The target is a leucine-rich repeat domain-containing protein from Cyanophyceae.

Target sequence: MTAQEVLELIQRAKDERAWELDLSNKNLTEIPPEIAQLTSLPRLDLGHNQIREIPEALAQLTSLQGLYLNNNQIRKIPGALAQLTSLRFLLLSNNPGDLRRNNIPARQSLCRRIRQAINGTLSKRKSPARNQQR

Starting nanobody, numbered sequentially: QVQLQESGGGLVQAGGSLRLSCAASGSTISDYIMGWYRQAPGKQRELLASINPNGKTDYADSVKDRFTISRDNAKNTVYLQINSLKPEDTAVYYCNSRLIPEYGKPEDYWGQGTQVTVSS

This is the structural model for those sequences.
Amino acid sequence: MTAQEVLELIQRAKDERAWELDLSNKNLTEIPPEIAQLTSLPRLDLGHNQIREIPEALAQLTSLQGLYLNNNQIRKIPGALAQLTSLRFLLLSNNPGDLRRNNIPARQSLCRRIRQAINGTLSKRKSPARNQQR
Amino acid sequence: QVQLQESGGGLVQAGGSLRLSCAASGSTISDYIMGWYRQAPGKQRELLASINPNGKTDYADSVKDRFTISRDNAKNTVYLQINSLKPEDTAVYYCNSRLIPEYGKPEDYWGQGTQVTVSS
């Protein structure tokens, strides 16, 4: 999908106050910075791309309840994502590195695990089952 | 399933105010996106205001300086304060609740509506 086509989808989602923006399986290598305009968006699907970095600006989407980043090339989660206090679902399966521990759909548990993964803080928690389909 | 009951509508003179209420039952609304819509005769239903679980609000441009949405989770209730009413605000006002599931489409639930009539 071309960069212009992605921008048109973002603008449409903003104009329609969409409940979801589905950018899954679009061969994306980065999260478009214009996505930060979608401050009221409840669900964002970026699964099955080639994204390497999560921009800190994604934390501006404070209304997000679902963020799907499964099947990408993400190695780090920015600490700013802890600001997504409305998250109920976060999918990070099939990414490199220490991200595998963040597939638990629980708002506070998810934010705590994100911070621990970023800081390398050890935990005595047990990893729950992961949702690897999507 | 959540069930919604609107109240607080009625006849009001132009320039007046009303406070609409939407009482929810069957489920707590703490994770729901709550909204108010209206539909005038012969027109499409339009979104007026929404409020997310985190308290973030969004308003249609036509009403943003006159209408205020709020929620009271202890009472499982959502409100719409409608001020500076005009005859063109005459419509049936509907409460909506929206649950965003882990996958699939949102689950929308609607009240039966409350009539607001604004006389000149």
């Amino acid at each position: 999908m071309t960069a212009q086509e992605v921008l048109e989808l973002i603008q449409r989602a903003k104009d329609e106050r969409a409940w979801e923006l589905d950018l899954s399986n679009k061969n994306l290598t980065e999260i478009p910075p214009e996505i930060a305009q979608l401050t009221s968006l409840p669900r964002l699907d970026l699964g099955h791309n080639q994204i390497r970095e999560i921009p800190e600006a994604l934390a501006q989407l404070t209304s997000l309840q679902g963020l799907y980043l499964n099947n990408n090339q993400i190695r780090k989660i920015p600490g700013a994502l802890a600001q997504l206090t409305s998250l109920r679902f976060l999918l990070l399966s099939n990414n490199p590195g220490d991200l595998r521990r963040n597939n638990i759909p629980a708002r506070q548990s998810l934010c705590r695990r994100i911070r621990q993964a970023i800081n390398g803080t050890l935990s005595k928690r047990k990893s729950p089952a992961r949702n690897q389909q999507r | 399933q959540v069930q919604l009951q609107e109240s607080g509508g009625g006849l009001v003179q132009a320039g007046g105010s009303l406070r609409l209420s939407c009482a929810a039952s069957g489920s707590t609304i703490s994770d729901y996106i709550m909204g108010w819509y209206r539909q005038a005769p012969g027109k499409q239903r339009e979104l007026l205001a929404s409020i997310n679980p985190n308290g973030k609000t969004d308003y249609a441009d036509s009403v943003k300086d006159r209408f205020t949405i709020s929620r009271d989770n202890a009472k499982n209730t959502v409100y719409l304060q409608i001020n500076s009413l005009k005859p063109e605000d005459t419509a049936v006002y509907y409460c909506n609740s929206r649950l965003i599931p882990e996958y699939g489409k949102p689950e929308d639930y609607w009240g039966q509506g409350t009539q607001v009539t604004v006389s000149s």

All structures and binding effects here are computed rather than measured, and may be mistaken.

Problem: The binder's Pro53, in CDR2, only grazes the target's Gln65. What does Pro53→Ile do?

Solution: The design ranks better and becomes the incumbent, the best so far. Ile53 lies against the target's Gln65, Ser86 and Arg88, and the binder's Lys56 gains a hydrogen bond to the backbone of target Thr39. The branched side chain probably fills space that proline leaves open.

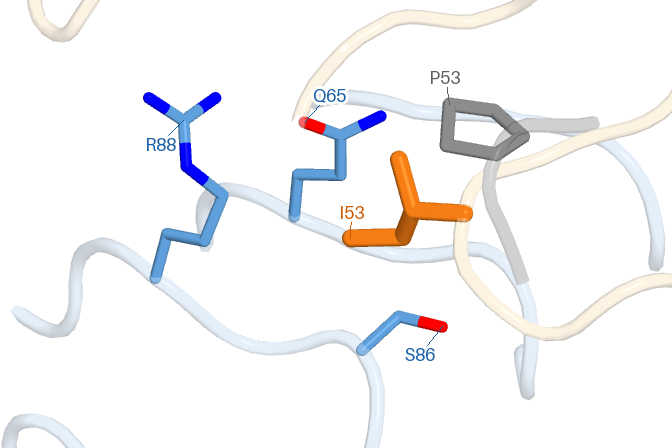
Pro53→Ile beside Gln65, Ser86 and Arg88, with the old side chain gray, the new one orange and target residues blue. These views use one predicted model apiece and draw its polar contacts as dashes; the text goes by what most predictions agree on, which may be fewer bonds.

Problem: In CDR1, Asp31 rests on the target's Arg88 and forms a salt bridge with it. How does Asp31→Trp fare?

Solution: It ranks worse and is dropped. Trp31 still touches Arg88, and the binder's Lys105 settles against target Trp19, but neither seems to repay the lost charge pairing.

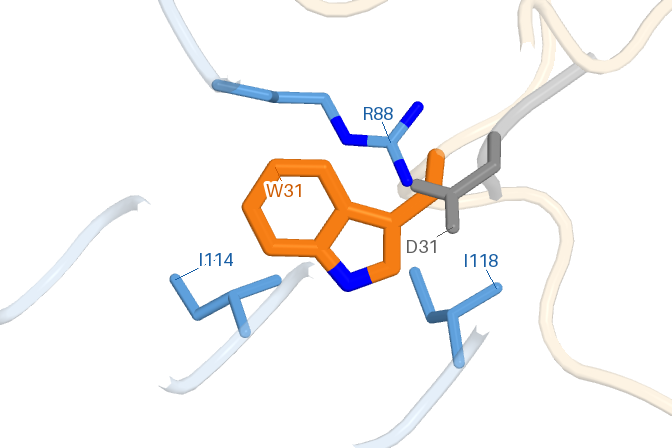
Asp31→Trp with the target's Arg88, Ile114 and Ile118.

Problem: Pro101, in CDR3, makes a backbone hydrogen bond to the target's Arg43. What follows from Pro101→Arg?

Solution: This swap ranks better and joins Ile53 in the incumbent. Arg101 makes the same backbone bond and nothing new, so the contacts leave the gain unexplained.

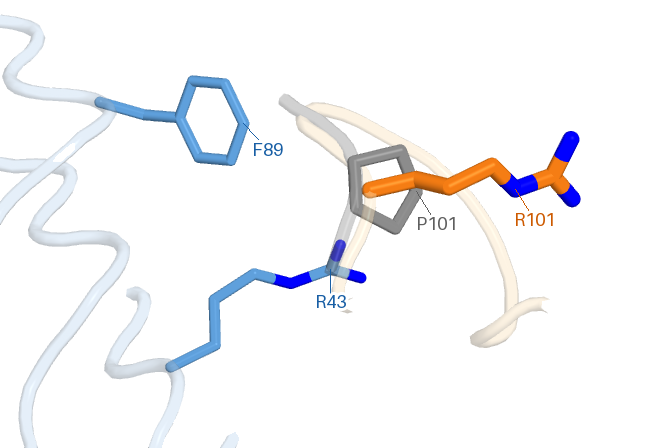
Pro101→Arg near the target's Arg43 and Phe89.

Problem: CDR2's Asp58 lies against the target's Arg17 in a salt bridge. What happens with Asp58→Gln?

Solution: The variant ranks worse, so Asp58 stays. Gln58 hydrogen-bonds to target Ser40 instead, and a neutral bond is probably a poor trade for an acid facing arginine.

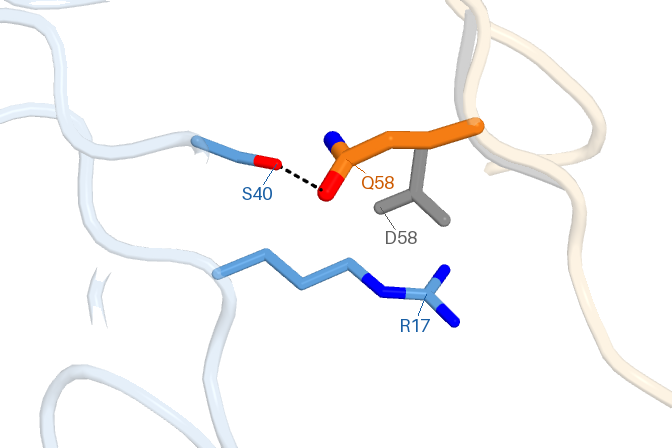
Asp58→Gln with the target's Arg17 and Ser40.

Problem: Tyr32, in CDR1, has no lasting contact with the target. Does Tyr32→Asn matter?

Solution: The ranking hardly moves, and the incumbent stands. Asn32 makes no lasting contact either, which likely explains the indifference, although the binder's Tyr103 now meets target Arg134.

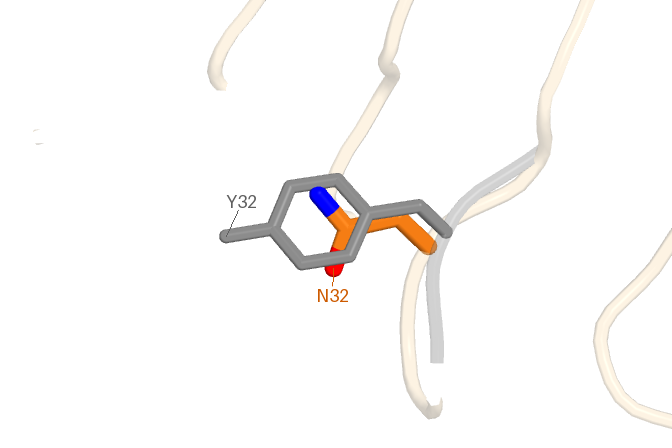
Tyr32→Asn, with no target residue near enough to draw.

Problem: The binder's Arg101 holds the target's Arg43 through a backbone hydrogen bond. What comes of Arg101→Asn?

Solution: It ranks far worse and is discarded. Asn101 has no stable contact, and the binder shifts. Its Asp31, Ile53 and Ile100 lose their packing on target Arg88, Gln65 and Pro42 respectively, while new contacts form at target Gln65, Arg17 and Ser40. The side chain at 101 may help position the loop.

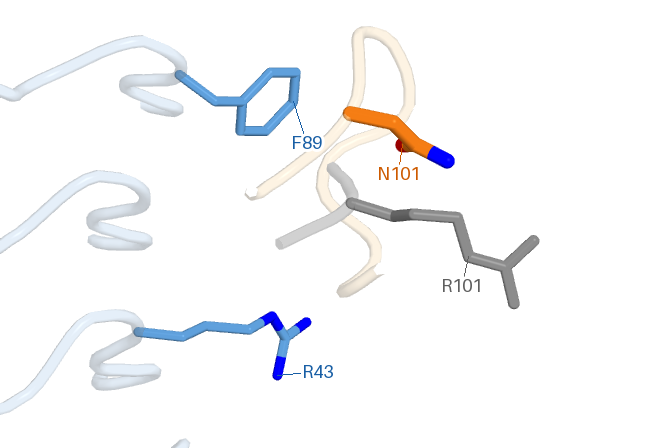
Arg101→Asn near the target's Arg43 and Phe89.

Problem: Lys105, in CDR3, just brushes the target's Trp19. Where does Lys105→Pro land?

Solution: About level with the incumbent, which keeps its place. Pro105 sits against Trp19, as proline often does with aromatic rings, but the added contact apparently counts for little.

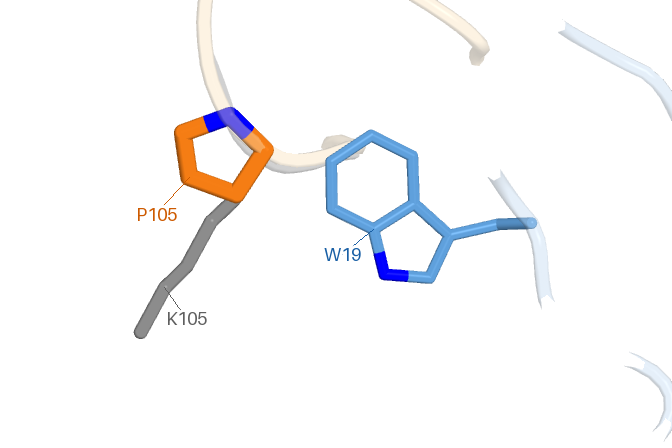
Lys105→Pro beside the target's Trp19.

Problem: CDR3's Leu99 makes only glancing contact with the target's Arg88. What is the effect of Leu99→Tyr?

Solution: This step ranks about the same and is not kept. Tyr99 leans on Arg88 and hydrogen-bonds to it, yet the extra contacts bring no clear predicted benefit.

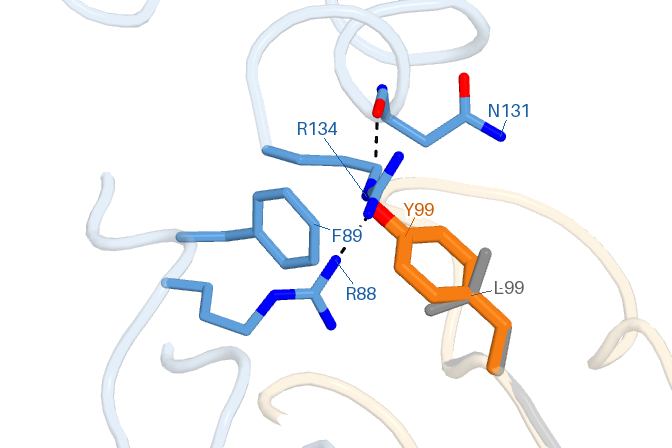
Leu99→Tyr with the target's Arg88, Phe89, Asn131 and Arg134.

Problem: Ile100, in CDR3, nestles against the target's Pro42, Arg43 and Gln65 and makes a backbone hydrogen bond to its Arg88. How does Ile100→Glu compare?

Solution: It ranks far worse and is rejected, with no reliable placement for the binder. Despite the nearby arginines, this spot probably needs nonpolar packing, and burying a charge there would be costly.

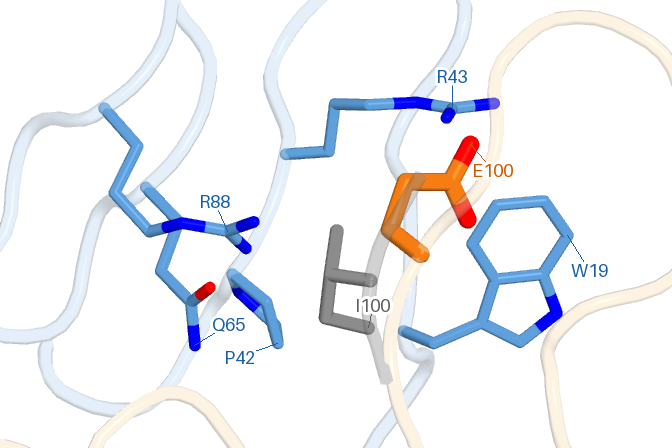
Ile100→Glu laid onto the earlier design's pose, with the target's Trp19, Pro42, Arg43, Gln65 and Arg88.

Problem: Further along CDR3, Pro106 rests on the target's Trp19. What does Pro106→Ala bring?

Solution: The design ranks far worse, and proline stays. Ala106 still reaches Trp19, but the binder moves. Some contacts form elsewhere, while Ile100 and Arg101 lose their backbone bonds to target Arg88 and Arg43, and Ile53 leaves target Ser86. Proline's rigid ring likely keeps the loop in shape.

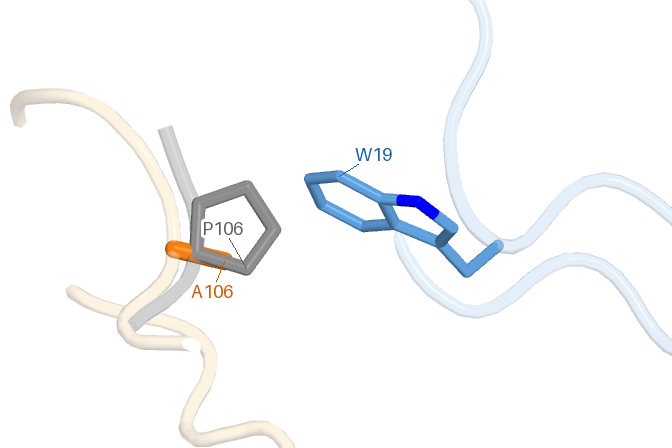
Pro106→Ala beside the target's Trp19, with the old binder laid onto the new pose.

Problem: The binder's Arg101 has just its backbone bond to the target's Arg43. What about Arg101→Lys?

Solution: The two rank about equally, so arginine remains. Lys101 preserves the bond, suggesting that either long, positively charged side chain serves.

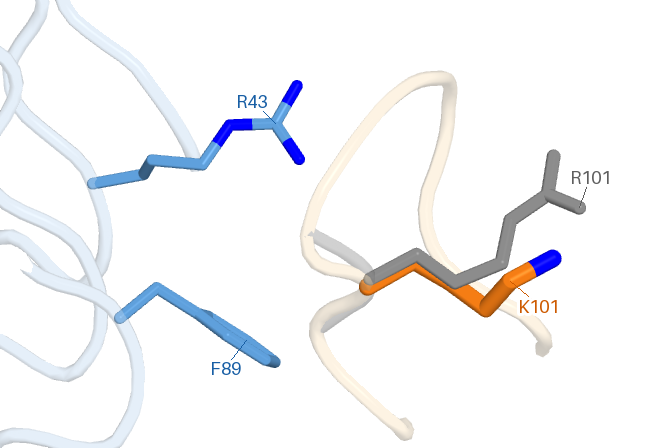
Arg101→Lys near the target's Arg43 and Phe89.

Problem: Tyr59, in CDR2, is only marginally in touch with the target's Arg17. How does Tyr59→Trp turn out?

Solution: The ranking is essentially unchanged, as is the incumbent. Trp59 hydrogen-bonds to Arg17 through its backbone, which probably makes the choice of ring unimportant.

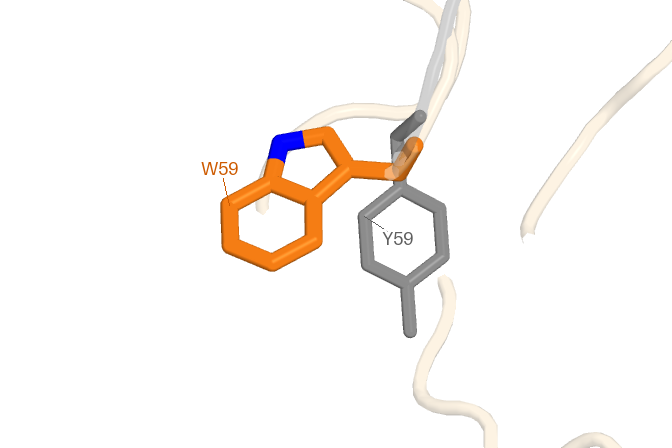
Tyr59→Trp, with no target residue close enough to show.

Problem: What happens when the binder's Arg101, with its backbone bond to the target's Arg43, undergoes Arg101→Ile?

Solution: The result ranks far worse and is set aside. The bond survives, but the binder shifts and its Ile100 no longer packs on Arg43. Since arginine and lysine outrank proline, asparagine and isoleucine, length or positive charge seems to matter, though no side-chain contact shows why.

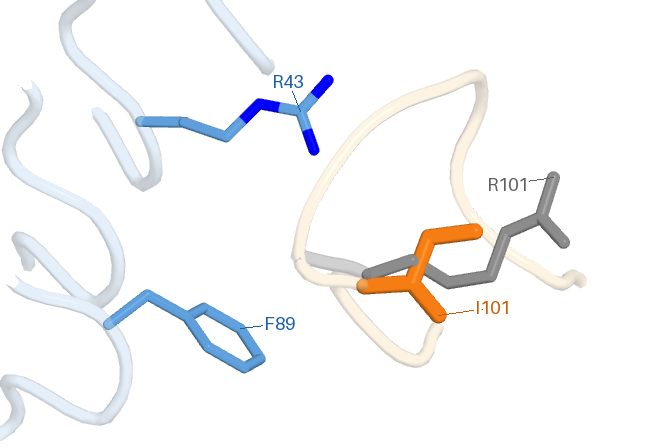
Arg101→Ile near the target's Arg43 and Phe89.

Problem: Arg98, in CDR3, scarcely reaches the target's Trp19. What does Arg98→Gln change?

Solution: It ranks far worse, yields no trustworthy pose and is dropped. So faint a contact cannot explain this, and Arg98 may instead support CDR3 from within the binder.

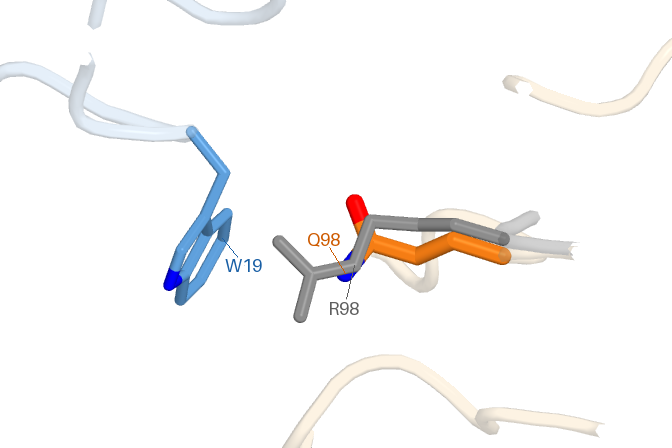
Arg98→Gln laid onto the earlier design's pose, near the target's Trp19.

Problem: CDR1's Ile33 sits against the target's Pro42. How does Ile33→Tyr do?

Solution: Ranking far worse, it leaves the incumbent in place. Tyr33 loses Pro42 and merely skims target Ser40, while the binder's Asp31 and Ile53 stop packing on target Arg88 and Gln65. The ring is probably too bulky for this spot.

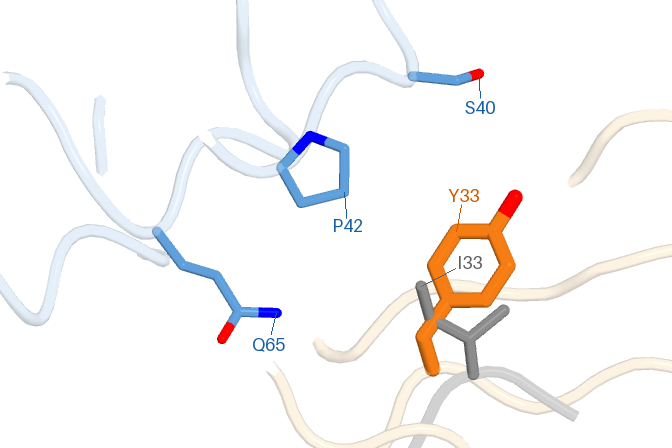
Ile33→Tyr with the target's Ser40, Pro42 and Gln65.

Problem: The binder's Pro106 lies on the target's Trp19. What results from Pro106→Met?

Solution: This swap ranks far worse and is not adopted, and the binder finds no dependable pose. With both alanine and methionine faring badly, proline's shape and stiffness seem to count for more than nonpolar character alone.

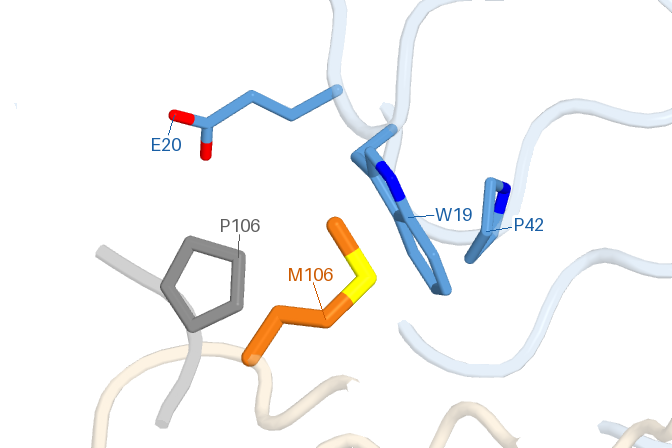
Pro106→Met with the target's Trp19, Glu20 and Pro42.

The best design overall carries Pro53→Ile and Pro101→Arg, ranks better than the start and has a confidently predicted interface.

Final sequence: QVQLQESGGGLVQAGGSLRLSCAASGSTISDYIMGWYRQAPGKQRELLASININGKTDYADSVKDRFTISRDNAKNTVYLQINSLKPEDTAVYYCNSRLIREYGKPEDYWGQGTQVTVSS

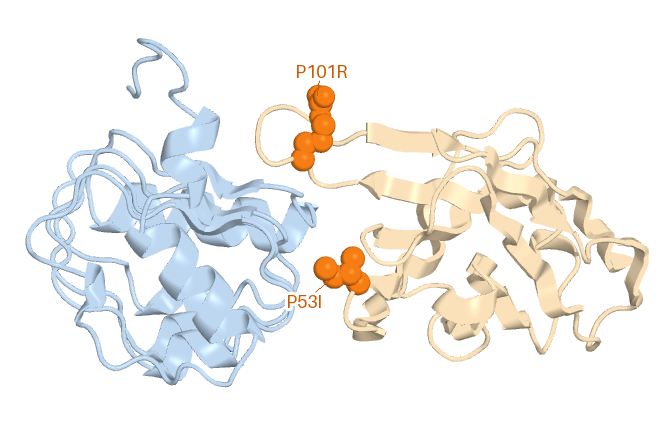
The whole final complex, with the target pale blue, the binder pale orange and the side chains that differ from the start as orange spheres.

For this target, the predictions favor branched nonpolar side chains at binder positions 33 and 100, around target Pro42, and at 53, against target Gln65, Ser86 and Arg88. They favor aspartates at 31 and 58, facing target Arg88 and Arg17. In CDR3 they prefer arginine at 98, arginine or lysine at 101, and proline at 106 on target Trp19. Hydrogen bonds from the binder's Asn52, Asn54 and Lys56, and from the backbone of its Glu102 and Gly104, also line the modelled interface, though these residues are untested.

Binder positions 32, 59, 99 and 105 tolerate the swaps tried, without gain. The predictions argue against removing either acid, placing a large ring at 33 or a charge at 100, using asparagine or isoleucine at 101, and replacing Arg98 or Pro106.